The starting design is a 94-residue minibinder that lays its first helix against a helical face of the target, an anti-sigma regulatory factor (a Ser/Thr protein kinase) from Actinokineospora. All structures and outcomes here are computed predictions, untested by experiment.

Target sequence: MGESAGSWSLSVPGVPASVAVTRRTLRSWLTKSGIACGLIDDVVLCASEAVTNAIQHGYRGAEGTVLVSVHLADEGVVLTVVDEGDWLPTQDGIGVSHGWGLPLIEAICRTVDLTRTLGKTVLTARLGMAT

Starting design: EEEEEEEDEKDLRAYFHRKIEVLFRIVIKRVSSSSFKNNDKKKKLEELNKLFKEVEKEVKKEGKEIQGLDEEFGKFLDEVLDKHKKKALEAFKQ

Co-folded model of the target and the binder:
Amino acid sequence: MGESAGSWSLSVPGVPASVAVTRRTLRSWLTKSGIACGLIDDVVLCASEAVTNAIQHGYRGAEGTVLVSVHLADEGVVLTVVDEGDWLPTQDGIGVSHGWGLPLIEAICRTVDLTRTLGKTVLTARLGMAT
Amino acid sequence: EEEEEEEDEKDLRAYFHRKIEVLFRIVIKRVSSSSFKNNDKKKKLEELNKLFKEVEKEVKKEGKEIQGLDEEFGKFLDEVLDKHKKKALEAFKQ
């Protein structure tokens, strides 16, 4: 787990238990960082859903890792989730709120960018208010 | 040990409550930006608020008895949301 002023990162295995670890450690760090409680809840929700989606990729491979990064910027919060699994677009919906992961992230984020390459998926989400 | 599990349970409950709020917000936005007449929109929004309260009650009631793995509580929440999602969508068809 990496922490510094305005930045946080965590590397977890692609297993279901990693969602709870991500949620707890990210919430703890955000609480100490002093951002608004409502924004904390949204960042934690987005990160949890993004990690759940990434685990679906790594869970099939069983050996994938998921890298979660959060950066506090002037325009809000930037969340990045990177996984090394093979993404299958027709098999989403494992985990909490089956089939709602990406719509949920899109509903609470200002922007969501999803880039897929062979063996790697990068989700970048921006939350909170622009200055 | 027991305090850590209780803290984890509280965190998990807050997470799911927020998730339910956002999901219903998505549906409310769909109704609000639809071409329904204002009186129809008001009726649909009242029905959605009632449904949201029913879902909250189910999660609170069953959530107290579901402790342990995040996955088991997630499956319960998915079943509740799918059940009420289907009802909500049928209520807003024309």

Binder helix 1 begins on charged ground: Asp8 and Asp11, along with Asp70 from a loop, form salt bridges to target Arg23. Midway, binder Tyr15 and Lys19 lie against target Leu45 and bond to Glu49, while binder Arg18 pairs with target Asp42. Farther on, binder Val22, Leu23 and Ile26 cover a hydrophobic patch that includes target Trp100, Leu104, Ala107 and Ile108. Every replacement below is in the binder, and each candidate is built from and compared with the best design so far.

## Candidate 1

Asp11Phe, Leu12Ala, Arg18Tyr and Asp70Leu are predicted to diminish binding. The candidate cannot be placed reliably on the target, so its new contacts are unknown. Previously, binder Asp11 paired with target Arg23 and Arg27, Asp70 with Arg23, and Arg18 with Asp42, while binder Leu12 rested on target Arg23. Removing so much complementary charge at once may be the cost.

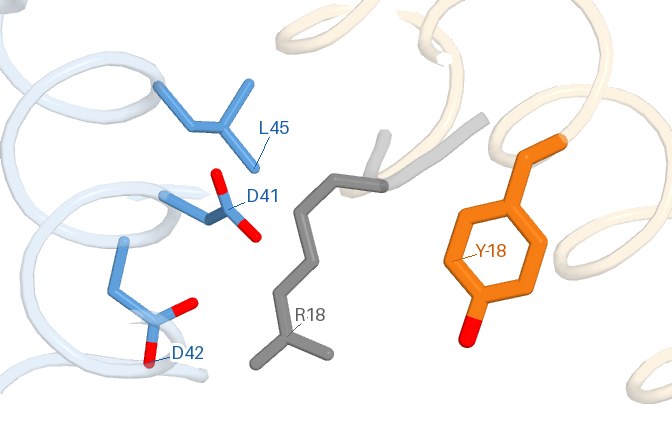
Arg18Tyr, overlaid on the earlier design's pose near target Asp41, Asp42 and Leu45, with the old side chain gray, the new one orange and target residues blue. Dashes in these pictures mark polar contacts in a single prediction; the text goes by what most predictions agree on, which may be fewer bonds.

## Candidate 2

With Phe16Met, Ser32Tyr and Glu90Lys, predicted binding is about the same, and the replacements are not kept. These positions, in binder helices 1 and 3, make no consistent target contact before or after, which probably explains their tolerance. Binder Ile26 loses contact with target Trp100 without evident penalty.

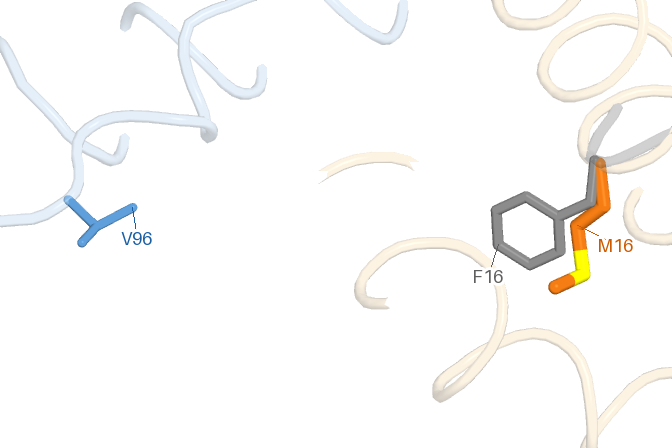
Phe16Met, shown with target Val96.

## Candidate 3

Leu12Ile, Leu77Phe and Asp82Ser leave the prediction essentially level and are not adopted. Binder Ile12 only grazes target Arg23, where leucine sat against it, and binder Arg18 stops leaning on target Asp41. In helix 3, position 77 stays off the interface and Ser82 gives up a faint contact with target His98. These contacts appear peripheral.

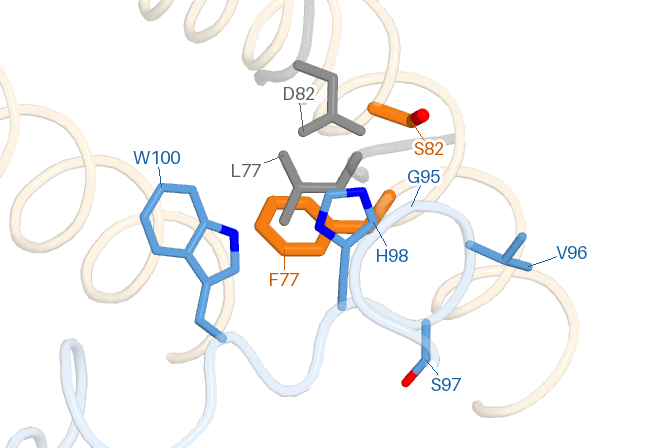
Asp82Ser and Leu77Phe near target Val96, Ser97, His98 and Trp100.

## Candidate 4

The candidate carrying Asp11Glu, Phe16Leu, Arg18Gly and Leu77Val comes out behind in the prediction. No dependable binding arrangement emerges. Binder Glu11 retains its charge, and positions 16 and 77 had no regular target contact. Gly18 is a plausible cause, since glycine cannot pair with target Asp42 and tends to destabilize helices.

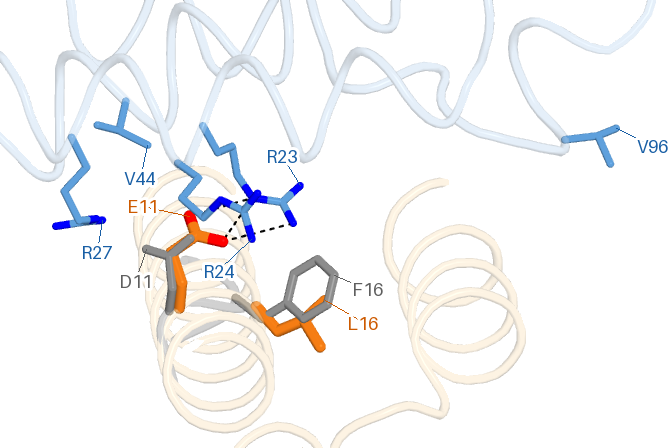
Asp11Glu and Phe16Leu, with target Arg23, Arg24, Arg27, Val44 and Val96.

## Candidate 5

Predicted binding is weaker with Asp8Pro, Leu23Phe and Asp78Glu. Binder Asp8 had engaged target Arg23 and Arg24, Leu23 lay against Trp100 and Leu104, and Asp78, in helix 3, touched Val96. Proline may distort helix 1, or a rigid phenyl ring may fit the hydrophobic patch poorly, but the modelled complex is too uncertain to tell.

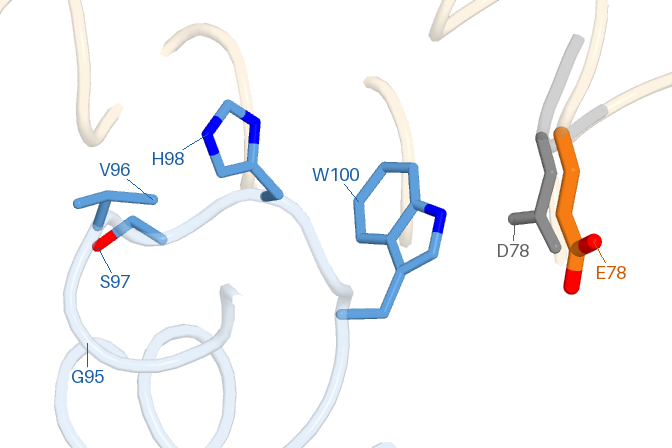
Asp78Glu beside target residues Gly95 to His98 and Trp100.

## Candidate 6

Together, Asp8Asn, Val22Tyr, Leu23Asp and Asp70Gln are predicted to diminish binding. The binder's position becomes uncertain. Its Val22 had fitted among target Leu45, Leu104 and Ile108, where tyrosine may be too large, and Asp23 would bring charge to a nonpolar surface. The amides at binder positions 8 and 70 also cannot form the former salt bridges to target Arg23.

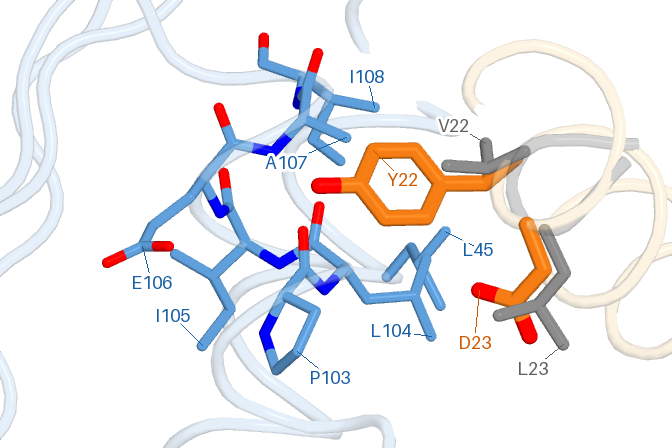
Val22Tyr and Leu23Asp, superimposed on the earlier design's pose near target Leu45, Leu104, Ala107 and Ile108.

## Candidate 7

Tyr15His, Val22Leu and Leu23Asp come out behind in the prediction, with no trustworthy placement. Binder Tyr15 had spanned target Arg23, Leu45 and Ser48 and hydrogen-bonded to Glu49, a reach the shorter histidine may lack. Binder Leu22 remains hydrophobic, but Asp23 again puts a carboxylate where leucine met target Trp100 and Leu104.

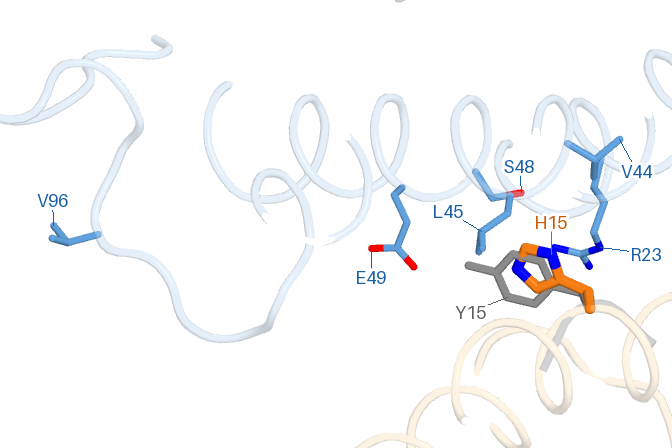
Tyr15His among target Arg23, Leu45, Ser48 and Glu49.

## Candidate 8

For Lys19Glu, Leu23Phe and Gly74Met, predicted binding is weaker. Binder Lys19 had laid its aliphatic stem on target Leu45 and Leu104 and paired its charged tip with Glu49, which glutamate would likely repel. Binder Phe23 may also contribute, while position 74 in helix 3 had been clear of the target. The new contacts remain unresolved.

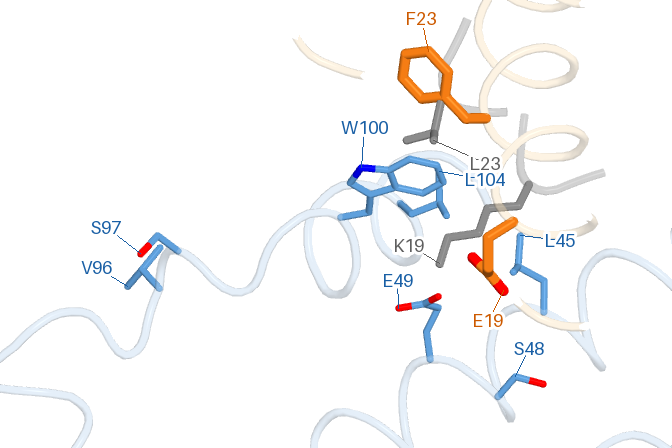
Lys19Glu and Leu23Phe, with target Leu45, Glu49, Trp100 and Leu104.

## Candidate 9

Combining Lys19Met, Val22Glu, Gly74Glu and Asp78Tyr is predicted to diminish binding. No convincing complex is obtained. Binder Met19 could mimic lysine's stem but not its salt bridge to target Glu49, and Glu22 would place charge among nonpolar side chains. Any effect of the helix 3 changes, including the bulkier residue facing target Val96, cannot be separated out.

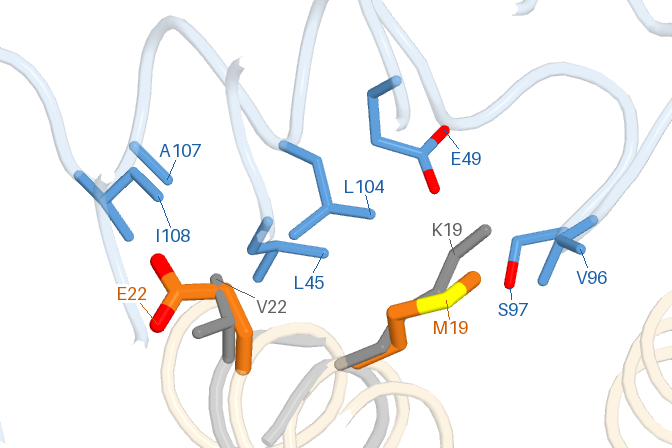
Lys19Met and Val22Glu, set on the earlier design's pose near target Leu45, Glu49, Leu104 and Ile108.

## Candidate 10

The prediction puts Leu12Arg, Tyr15Ile, Val22Glu and Leu23Met behind, and leaves the binding orientation in doubt. Binder Arg12 would face the like-charged target Arg23, Ile15 cannot hydrogen-bond to target Glu49, and Glu22 again brings charge to the hydrophobic patch. Binder Met23 preserves nonpolar character, making it a less obvious cause.

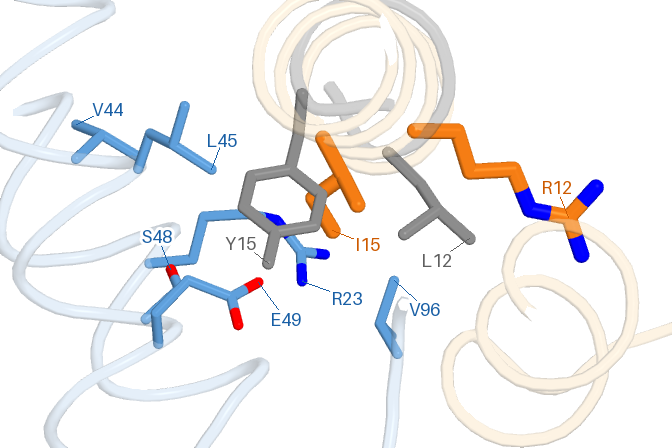
Tyr15Ile and Leu12Arg, overlaid on the earlier design's pose with target Arg23, Leu45, Ser48 and Glu49.

## Candidate 11

Lys19Arg, Val22Thr, Leu23Glu and Ile26Trp give weaker predicted binding, without a well-defined complex. Binder Arg19 keeps the charge that complemented target Glu49, but Thr22 and Glu23 make the hydrophobic face more polar. Tryptophan may also crowd the space where binder Ile26 met target Trp100, Leu104 and Ala107.

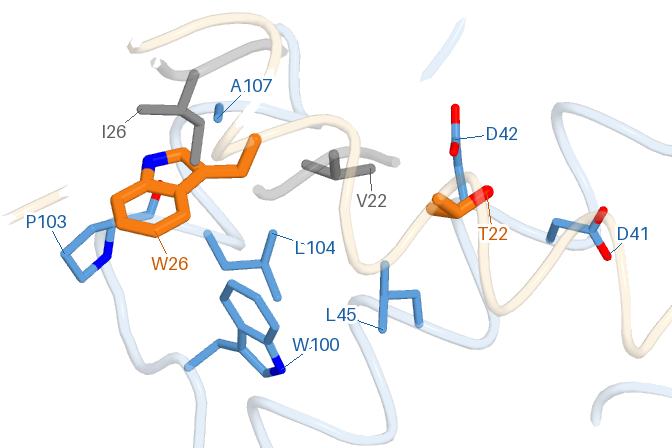
Ile26Trp and Val22Thr near target Leu45, Trp100, Pro103, Leu104 and Ala107.

## Candidate 12

With Val22Pro, Leu23Lys, Leu81Val and Lys85Val, the candidate comes out behind in the prediction. Its placement is unreliable. Proline probably disrupts binder helix 1 at the hydrophobic patch, and Lys23 adds charge beside it. In binder helix 3, Val85 shortens a side chain that reached target Trp100, while Leu81 had no lasting target contact.

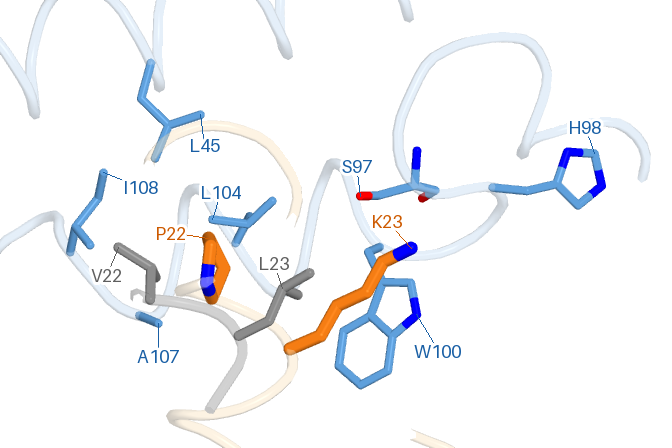
Val22Pro and Leu23Lys, superimposed on the earlier design's pose near target Trp100, Leu104, Ala107 and Ile108.

## Candidate 13

Asp8His, Leu23Met, Glu58His and Gly74Ile are predicted to boost binding greatly, and this becomes the best design so far. The binder shifts on the target. Its His8 trades the salt bridge with target Arg23 for a hydrogen bond to Arg24, against which it still rests. Binder Met23 keeps leucine's contacts with target Trp100 and Leu104, and Ile74 stays off the interface.

Helix 2 now joins in, with binder His58 and Val55 both settling against target Trp100. Binder Ile26 gains target Pro103, while binder Val22 leaves target Leu45 and binder Lys85 leaves Trp100. Better enclosure of the tryptophan's broad ring may explain the gain, although no replacement is isolated. Met23 also appeared in candidate 10, so it does not ensure improvement.

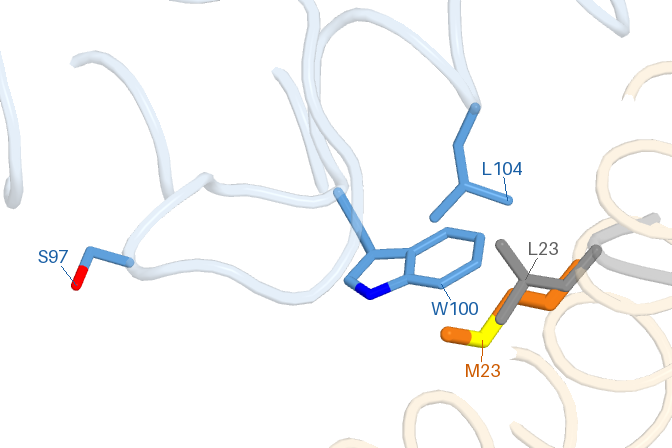
Leu23Met beside target Ser97, Trp100 and Leu104.

## Candidate 14

Predicted binding is far weaker with Glu4His, Tyr15Arg and Arg30Glu, and the complex loses its well-defined arrangement. In binder helix 1, Glu4 had no consistent target contact and Arg30 only brushed target Pro103. The likeliest cause is therefore Arg15, which removes the central aromatic ring and puts positive charge near target Arg23.

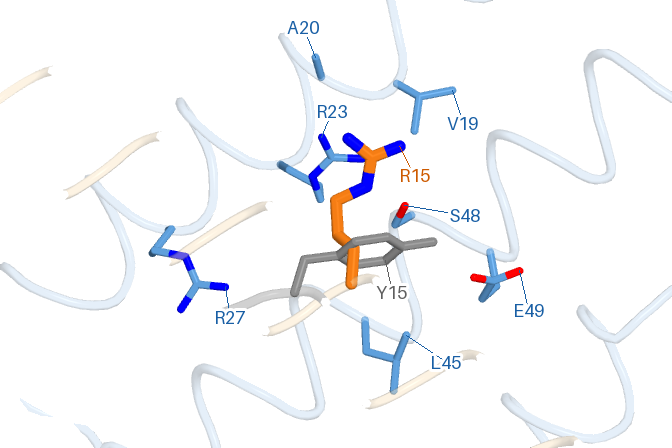
Tyr15Arg, set on the earlier design's pose among target Arg23, Arg27, Leu45, Ser48 and Glu49.

## Candidate 15

Glu4Ile, Ile26Val and Ser34Gln make little difference to predicted binding and are not retained. The smaller binder Val26 keeps target Pro103 and picks up Ile94, but loses Trp100, Leu104 and Ala107. Binder Val22 regains target Leu45, perhaps compensating. Binder position 4 and loop position 34 remain away from the interface.

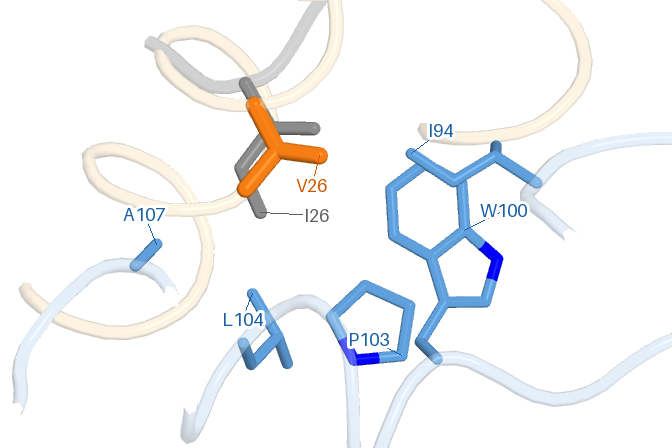
Ile26Val with target Ile94, Trp100, Pro103, Leu104 and Ala107.

## Candidate 16

Ala14Arg, Ile66Glu and Asp82Glu come out ahead in the prediction and are carried forward. Where alanine only skimmed target Arg27 and Asp41, binder Arg14 forms a salt bridge to Asp41, though it lies close to the like-charged Arg27. Binder Glu66 reaches from helix 2 to pair with target Arg23, while Glu82 remains off the interface. Binder Asp11 loses its salt bridges to target Arg23 and Arg27. The new pairings appear to outweigh that loss, but their separate contributions are unknown.

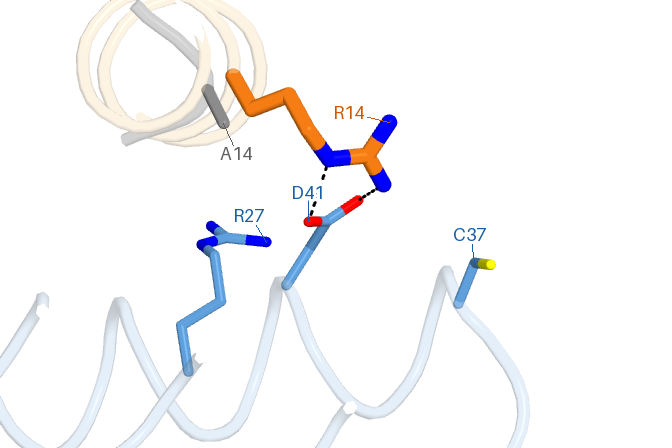
Ala14Arg near target Arg27, Cys37 and Asp41.

## The final design and the target's preferences

Candidate 16 is the best design overall, with a confidently modelled interface and far stronger predicted binding than the start. It carries Asp8His, Ala14Arg, Leu23Met, Glu58His, Ile66Glu, Gly74Ile and Asp82Glu.

Final design: EEEEEEEHEKDLRRYFHRKIEVMFRIVIKRVSSSSFKNNDKKKKLEELNKLFKEVEKHVKKEGKEEQGLDEEFIKFLDEVLEKHKKKALEAFKQ

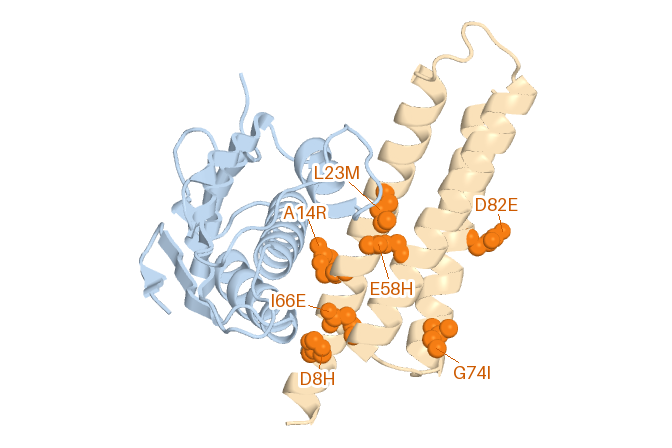
The whole final complex, with the target pale blue, the binder pale orange and side chains that differ from the start as orange spheres.

The predictions favor a binder helix that is charged along one stretch and hydrophobic along the next. At its center, they favor binder Tyr15, which hydrogen-bonds to target Ser48 and Glu49, and Lys19, which combines nonpolar contact with a salt bridge to Glu49. The target's hydrophobic patch suits moderately sized nonpolar side chains: valine at binder position 22, methionine or leucine at 23, and isoleucine or valine at 26. Binder Val27, Val55 and His58 complete the surround of target Trp100.

On the polar side, the favored design has binder Arg14 and Arg18 opposite target Asp41 and Asp42, binder Glu66 opposite target Arg23, and binder His8 hydrogen-bonded to target Arg24. Individual salt bridges can be exchanged, as those of binder Asp8 and Asp11 show, and the like-charge approach of binder Glu62 to target Glu49 is tolerated.

Because replacements came in groups, the cautions are inferences. The predictions argue against charge or aromatic bulk at binder positions 22 and 23, proline or glycine in the contacting part of helix 1, and giving up Tyr15 or the positive charges at 18 and 19.